Designing a minibinder for the Rut operon repressor

The target is the Rut operon repressor from Alphaproteobacteria, or possibly one domain of it: MPKIIDHDAHSQDLARRAAAYFSQHGYGGTSMRKIAQHLGLSKSALYHYFPTKEALFLACTRQVMPGMDALPQDVTGSETDRLQALKEMMGQDFAAEMALIFDYLRGKSQAEIAQDEAMQLALSAYRGAVAAIVGETRSEQVLAQIMGELMLAYLSGGKAIDRT

The starting design is a helical minibinder of 87 residues: EQFMERMLLKNKKRVSKEIKKLNLKELSPEELELIERFKKASEAFDKYLENAEENGYDSEEYDKLFSELLNVTIDMIVMFKKLKRRQ

Predicted starting complex, target first:
């Protein structure tokens, strides 16, 4: 009986296709009968794979792309989209925060700044935010690029700085 | 107290308000899962901050929770932009 191997693969295919249907019609606006019609199955065949609408929906939410956490890029966005969102979040109050940081650092020597625990924590947080998007290896370079872009945008009166 | 933390808290609050405006029944399972992850990460971070004022900070736990909330907050913002384009 080859159904065990085909069952798992077919179940994942059904969940993937049902996810598309939920995306188009919403959870509450559909029924197992309508979903079965969309999938080309009888209602009883669909219930064989998923005993309830909730079970099918849960299976849709558990779809996993190979080598990635749970969610596809058409929901979460690309690295470029995510970096742009981070730049926009940081940019909302960037000038005010830089003024506070520069005022805090005013009069400190380079040696004092190098030992400043508040600045070490801030830099770690900045790098960590970027690393969450691009990974540790690229994080420092990409952070420098973001900070430079935000600074240039401020100094130029808000001209667009994002090219690619 | 830190810029990145204030930025994140401000944006998660904004995201929370925008979620209330959504018709959740029109969202895909993937979009609904993202919202659930955001809510869980937001609650976990808030609880950590409340406990840390009393019990002290654990830098590994802070970094983990901050990164999780930041990731999902960013993904929510991207999702809102895509939903807006679908209209």
């Amino acid at each position: 009986m080859p159904k065990i191997i085909d069952h798992d693969a077919h179940s994942q295919d059904l969940a993937r296709r049902a996810a598309a249907y939920f995306s188009q019609h919403g959870y509450g606006g559909t029924s197992m009968r309508k979903i079965a019609q969309h999938l080309g199955l009888s209602k009883s065949a669909l219930y064989h794979y998923f005993p309830t609408k909730e079970a099918l929906f849960l299976a849709c939410t558990r779809q996993v792309m190979p080598g990635m956490d749970a969610l596809p890029q058409d929901v979460t966005g690309s690295e470029t989209d995510r970096l742009q969102a981070l730049k926009e979040m940081m940019g909302q109050d960037f000038a005010a925060e830089m003024a506070l940081i520069f005022d805090y650092l005013r009069g400190k020597s380079q040696a004092e700044i190098a030992q400043d625990e508040a600045m070490q924590l801030a830099l770690s947080a900045y790098r960590g935010a970027v690393a969450a998007i691009v990974g540790e290896t690229r994080s420092e370079q990409v952070l420098a690029q973001i900070m430079g872009e935000l600074m240039l945008a401020y100094l130029s009166g808000g001209k667009a700085i994002d090219r690619t | 107290e830190q810029f990145m933390e204030r930025m994140l808290l401000k944006n998660k609050k904004r995201v929370s308000k925008e979620i209330k405006k959504l018709n959740l029944k029109e969202l895909s399972p993937e979009e609904l899962e993202l919202i659930e992850r955001f809510k869980k990460a937001s609650e976990a971070f808030d609880k950590y901050l409340e406990n840390a004022e009393e019990n002290g900070y654990d830098s590994e736990e802070y970094d983990k929770l901050f990164s999780e909330l930041l990731n999902v907050t960013i993904d929510m913002i991207v999702m809102f932009k895509k939903l807006k384009r679908r209209q």

The site is mostly helical. The binder's first helix lies against nonpolar target residues, including Met89, Met90, Ala125 and Tyr126, and pairs with the acidic Asp93 and Glu97. Its second and third helices meet the target's loop from Leu71 to Thr76, and the third continues along the target helix bearing Arg82 and Glu88.

All structures here are computed, as is every verdict on whether binding rises, falls or holds; nothing is measured. Each variant makes replacements in the binder and is compared with the working design, the best one so far.

What does Met79Arg do in the third helix? Prediction: computed binding goes down. Met79 only grazes the target's Val75, whereas arginine rests against it and hydrogen bonds to the backbone of Asp74. The binder shifts, however, and its Val78 leaves the target's Thr76 while its Lys82 loses hold of Gln73 and Asp74. The new bond apparently fails to repay these losses, and Met79 stays.

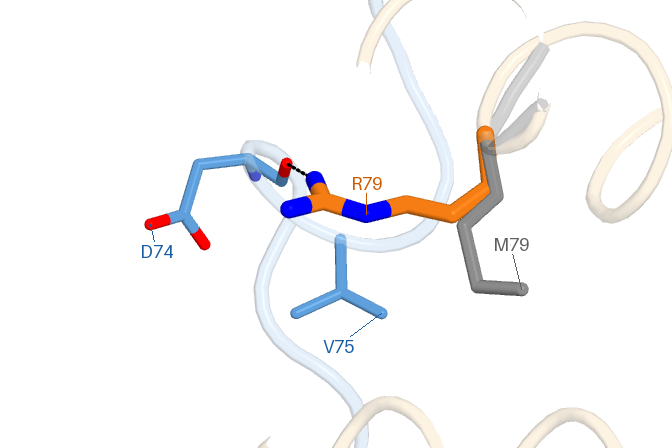
Met79Arg near target Asp74 and Val75, with the old binder overlaid on the new pose, the old side chain gray, the new one orange and target residues blue. The close-ups each come from a single predicted structure, whose polar contacts are dashed; the discussion ignores those that don't recur across predictions.

How does Met4Ile fare in the first helix? Prediction: the variant ranks about the same. The pose shifts, but isoleucine lies against the target's Ala125 and Tyr126 just as methionine does. This patch seems to accept either medium-sized nonpolar side chain. The working design is unchanged.

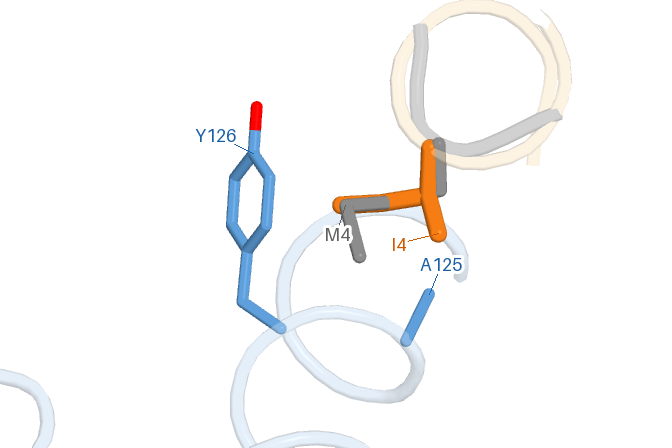
Met4Ile beside target Ala125 and Tyr126, with the old binder overlaid on the new pose.

What happens with Gln2Met and Glu53Arg together? Prediction: the pair is expected to help, and both are carried forward. Gln2 rests on the target's Leu121. In the shifted pose, Met2 instead settles among Ala19, Phe57, Cys60 and Leu100, nonpolar company that suits its flexible, oily chain, and forms a backbone hydrogen bond with Cys60. In the second helix, Glu53 has no steady partner, but Arg53 makes a salt bridge with the target's Asp13, which glutamate would tend to repel. The binder's Phe3 also gains the target's Thr61 and Ala122, while the second helix gives up some packing on Leu71 and Pro72. Either replacement, or both, could account for the gain.

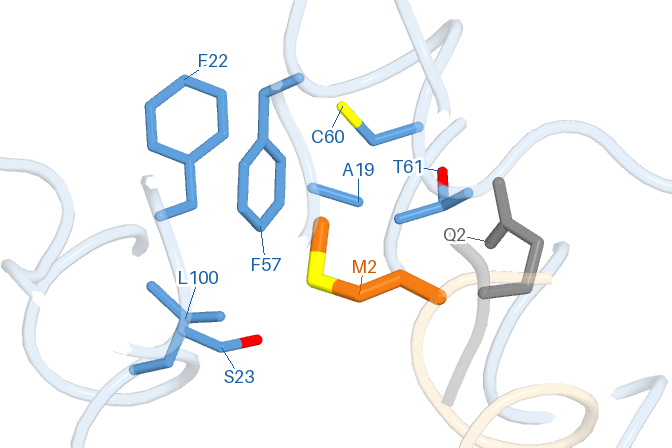
Gln2Met among target Ala19, Phe57, Cys60 and Leu100, with the old binder overlaid on the new pose.

What follows from combining Met4Phe with Asn71Lys? Prediction: the variant is far inferior by the score and is dropped. Phe4 keeps the target's Tyr126 but loses Ala125. In the third helix, Asn71 hydrogen bonds to the target's Arg82, whereas Lys71 merely brushes Leu71. The pose shifts, bringing the binder's Arg6 to Glu97 but pulling Met2 from Cys60 and Phe3 from Thr61. A bulky ring may fit poorly, or lysine may be unwelcome near a positive arginine; the pair cannot separate these explanations.

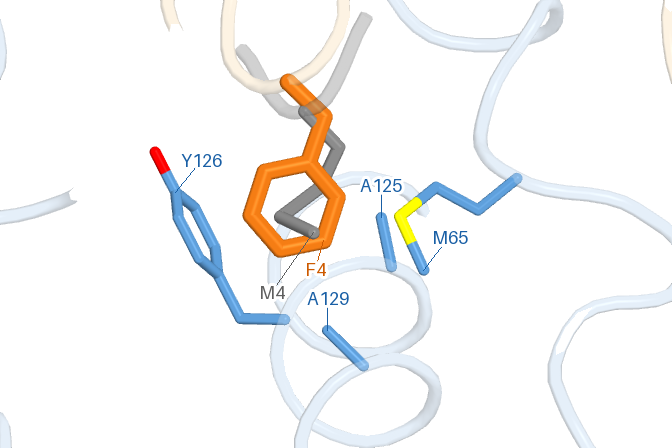
Met4Phe with target Met65, Ala125, Tyr126 and Ala129.

Do Tyr57Glu and Lys82His alter binding? Prediction: computed binding holds about level. Tyr57, in a binder loop, lies against the target's Gln12 and Arg16 and hydrogen bonds to both. Glutamate keeps the Gln12 contacts and meets Arg16 with a salt bridge. In the third helix, Lys82 by now only skims the target's Thr76 and Asp81, while histidine hydrogen bonds to Asp81. These plausible pairings bring no net gain, and neither replacement is kept.

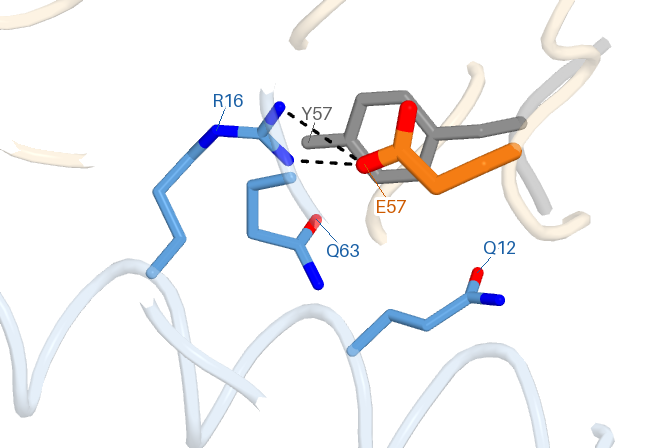
Tyr57Glu with target Gln12, Arg16 and Gln63.

What is the effect of Leu8Asn in the first helix? Prediction: it is expected to hurt badly. Leu8 hardly reaches the target's Met89, asparagine has no steady contact, and the binder takes a different pose. So faint a contact does not explain the loss. Leucine may support the binder's own helix packing, a role for which small, polar asparagine is poorly suited. Leu8 stays.

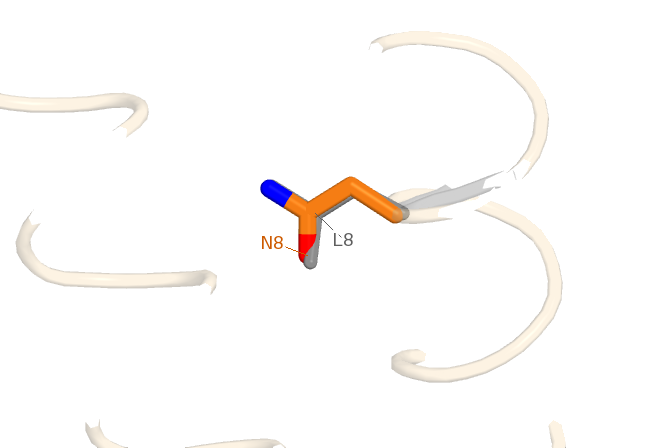
Leu8Asn, with the old binder overlaid on the new pose and no target residue near enough to draw.

And Glu1Asp, at the start of the chain? Prediction: it ranks better and joins the working design. Glu1 rests against the target's Arg16, while the shorter aspartate lies against Ala125. The binder's Met4 gains the target's Ala129 and its Asn71 gains Pro72, although Phe3 loses Thr61. Since the charge is unchanged, the benefit may come from how the shorter side chain lets the first helix settle.

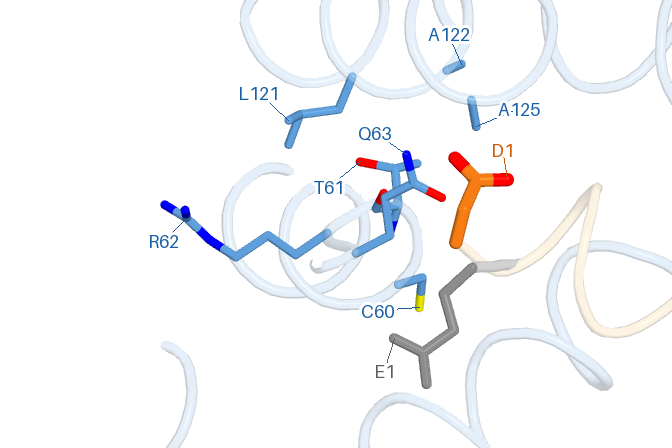
Glu1Asp with nearby target residues, including Cys60, Thr61, Ala122 and Ala125.

Where do Glu54Lys and Tyr57Ile lead? Prediction: the ranking hardly moves. At the end of the second helix, Glu54 only grazes the target's Asp6 and Ala9, and lysine only grazes Ala9, so the reversed charge has little to act on. Ile57 makes a backbone hydrogen bond to Gln12 but lacks tyrosine's packing and its bond to Arg16. Those contacts appear dispensable, unless the replacements offset each other. Neither is adopted.

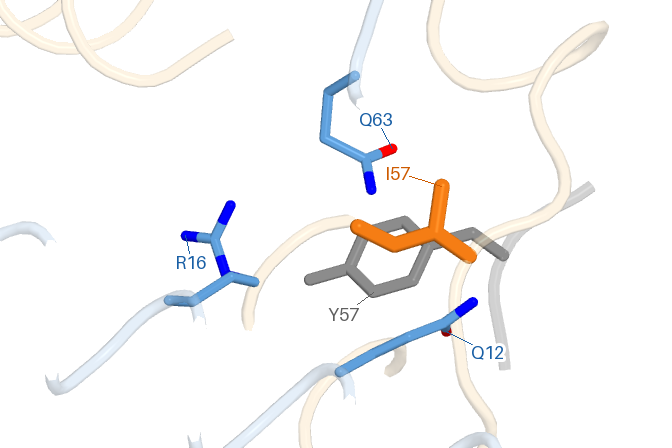
Tyr57Ile with target Gln12, Arg16 and Gln63.

What does Ser59Arg do early in the third helix? Prediction: computed binding falls sharply. Serine sits against the target's Val64, while arginine makes only glancing contact with Leu121. As the pose shifts, the second helix gains packing on the target's Leu71 and Val75, but binder Phe3 loses Ala122, Met4 loses Ala129, and Arg37 loses its bond to the Asp74 backbone. A long, charged side chain probably cannot fit where serine does. Ser59 stays.

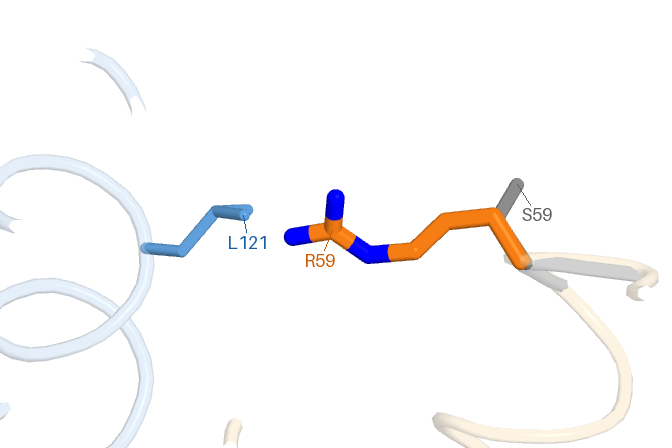
Ser59Arg near target Leu121, with the old binder overlaid on the new pose.

How do Glu5Gln and Thr73Gln perform together? Prediction: they are expected to weaken binding greatly and are not kept. In the first helix, Glu5 forms a salt bridge with the target's Arg16, but neutral glutamine finds no steady partner. In the third, Gln73 lies more fully against the target's Met89 than threonine does, though in a different overall pose. The lost charge pair may matter, but so may the longer side chain at position 73.

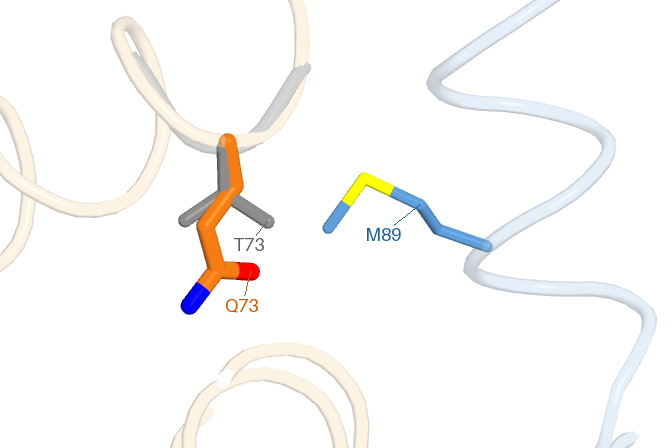
Thr73Gln beside target Met89, with the old binder overlaid on the new pose.

What about Arg6Glu with Leu8Trp? Prediction: this variant ranks far worse and is set aside. In the working design, Arg6 rests on the target's Ser23 and Leu8 lightly touches Met89. The variant cannot be placed on the target with confidence, so its contacts offer no explanation. The charge reversal, the bulk of tryptophan or both could be responsible.

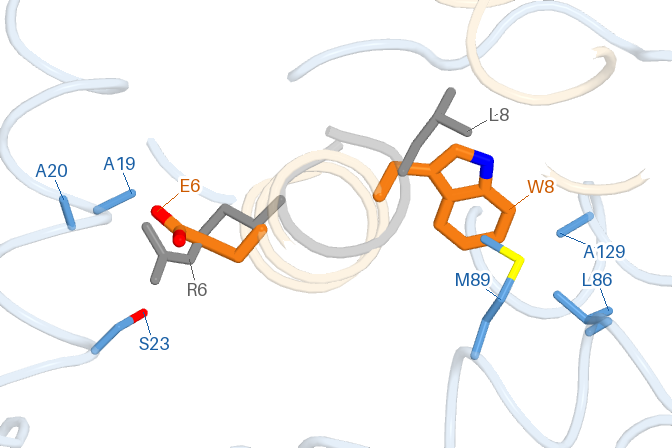
Arg6Glu and Leu8Trp with nearby target residues, including Ser23, Leu86 and Met89.

What comes of Met2Ser and Glu5Asp? Prediction: computed binding drops steeply, and both are discarded. Met2 nestles among the target's Ala19, Phe57, Cys60 and Thr61, and Glu5 pairs with Arg16. Neither new residue holds a steady contact, and the binder adopts another pose. Serine is probably too small and polar for the pocket, and aspartate may fall short of Arg16, but their effects cannot be told apart.

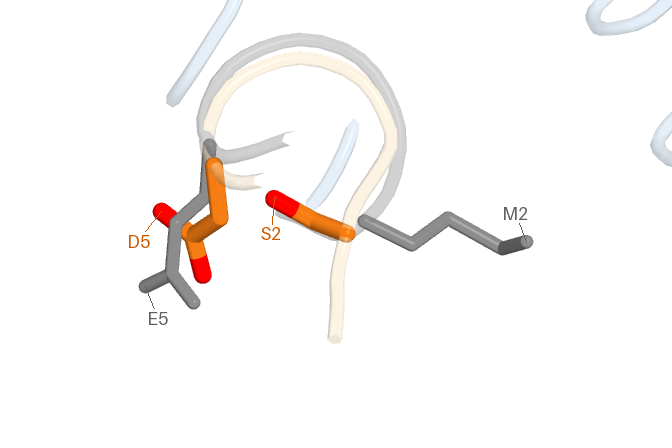
Met2Ser and Glu5Asp, with the old binder overlaid on the new pose and no target residue near enough to draw.

How does the design respond to Met4Leu and Asp63Asn? Prediction: the pair is superior by the score and enters the working design. Leucine covers the same target residues as methionine, Ala125, Tyr126 and Ala129, and neighboring Phe3 gains Tyr126. In the third helix, Asn63 stays against the target's Met65 but loses aspartate's hydrogen bond to that backbone and its contact with Pro66. Leucine may fit more snugly, or a neutral residue may suit the nonpolar loop, but the contacts do not settle which.

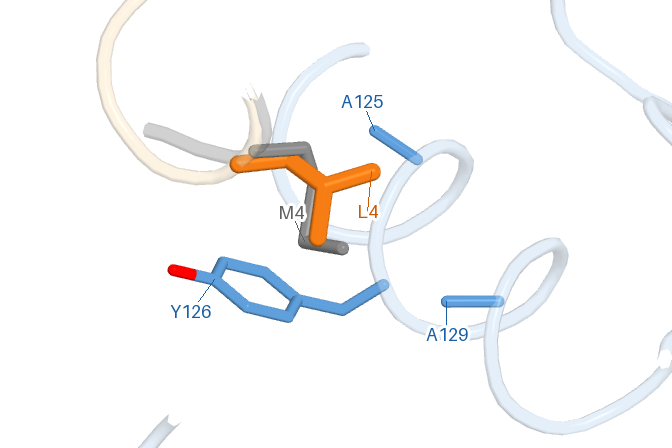
Met4Leu beside target Ala125, Tyr126 and Ala129.

Does Tyr57Phe make a difference? Prediction: computed binding is essentially unchanged. Phenylalanine, which lacks the hydroxyl group, still lies against the target's Gln12 but loses the Arg16 contacts and the backbone bond to Gln12. These interactions evidently add little in the model. Tyr57 remains.

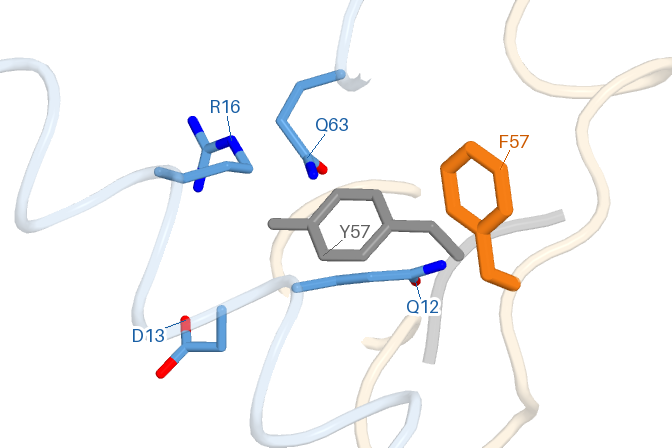
Tyr57Phe with target Gln12, Asp13, Arg16 and Gln63.

What does Leu8Phe do? Prediction: it ranks much worse and is not adopted. Both side chains scarcely touch the target's Met89, yet the pose shifts. Direct contacts again give no explanation. Alongside the asparagine and tryptophan variants, this suggests that the position needs leucine's size and shape as well as its nonpolar character.

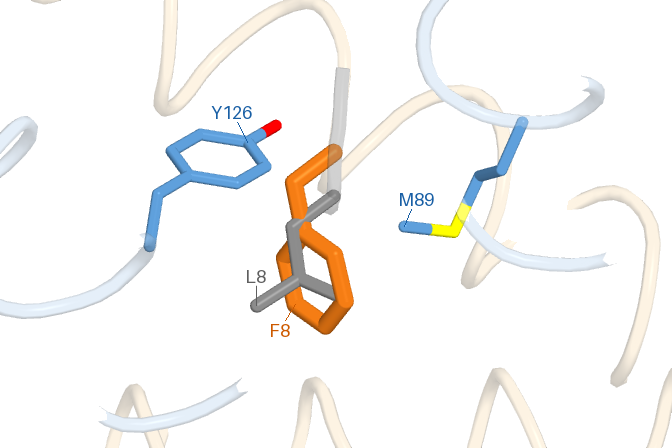
Leu8Phe near target Met89 and Tyr126, with the old binder overlaid on the new pose.

What happens when Lys10Asn accompanies Tyr57Phe? Prediction: the variant is about equal by the score, so the working design stands. In the first helix, a hydrogen bond from Asn10 replaces lysine's salt bridge with the target's Asp93. Phe57 lies against Gln12 and Gln63, without tyrosine's hydrogen bonds. The binder's Asn11 switches its bond from Gln92 to the Met89 backbone, and Arg14 and Thr73 gain packing. Glu5 loses its salt bridge with Arg16, which suggests that this pairing is not indispensable.

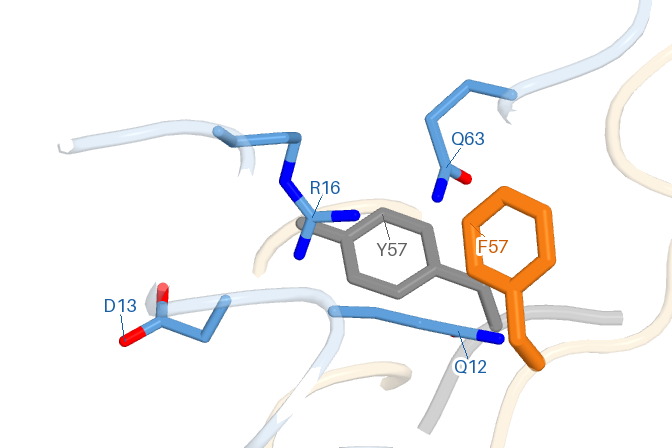
Tyr57Phe, from the variant that also has Lys10Asn, with target Gln12, Asp13, Arg16 and Gln63.

The best design overall carries Glu1Asp, Gln2Met, Met4Leu, Glu53Arg and Asp63Asn. It ranks far better than the start, and its interface is predicted with confidence.

Its sequence is: DMFLERMLLKNKKRVSKEIKKLNLKELSPEELELIERFKKASEAFDKYLENARENGYDSEEYNKLFSELLNVTIDMIVMFKKLKRRQ

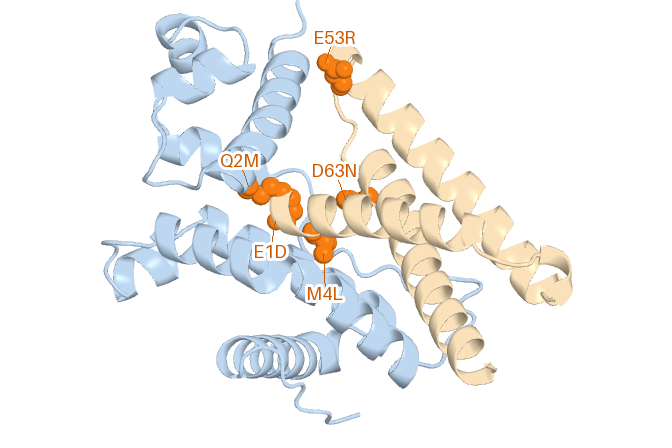
The whole final complex, with the target pale blue, the binder pale orange and side chains that differ from the start as orange spheres.

For this target, the predictions favor a nonpolar anchor at the start of the binder's first helix. Met2 fits among the target's Ala19, Phe57 and Cys60, and Phe3 lies against Leu100, Ile101, Ala122 and Tyr126. Position 4 suits a medium aliphatic side chain facing Ala125, Tyr126 and Ala129. Aspartate is preferred to glutamate at position 1. Further along, binder Met7 and Ile77 cover the target's Met89.

Around this core, the favored design matches charges: binder Glu5 with target Arg16, Lys10 with Asp93, Arg53 with Asp13, Asp75 with Arg82, and Lys81 with Glu88. None is shown to be essential alone, and positions 10 and 57 tolerate other side chains.

The predictions favor keeping Leu8 despite its faint target contact, and avoiding arginine at positions 59 and 79. With less certainty, because they appear only in pairs, they also discourage serine at position 2, an aromatic ring at 4, glutamine or aspartate at 5, and lysine at 71. Most of the variants with large predicted losses move the binder, so a new contact is best judged together with what it displaces.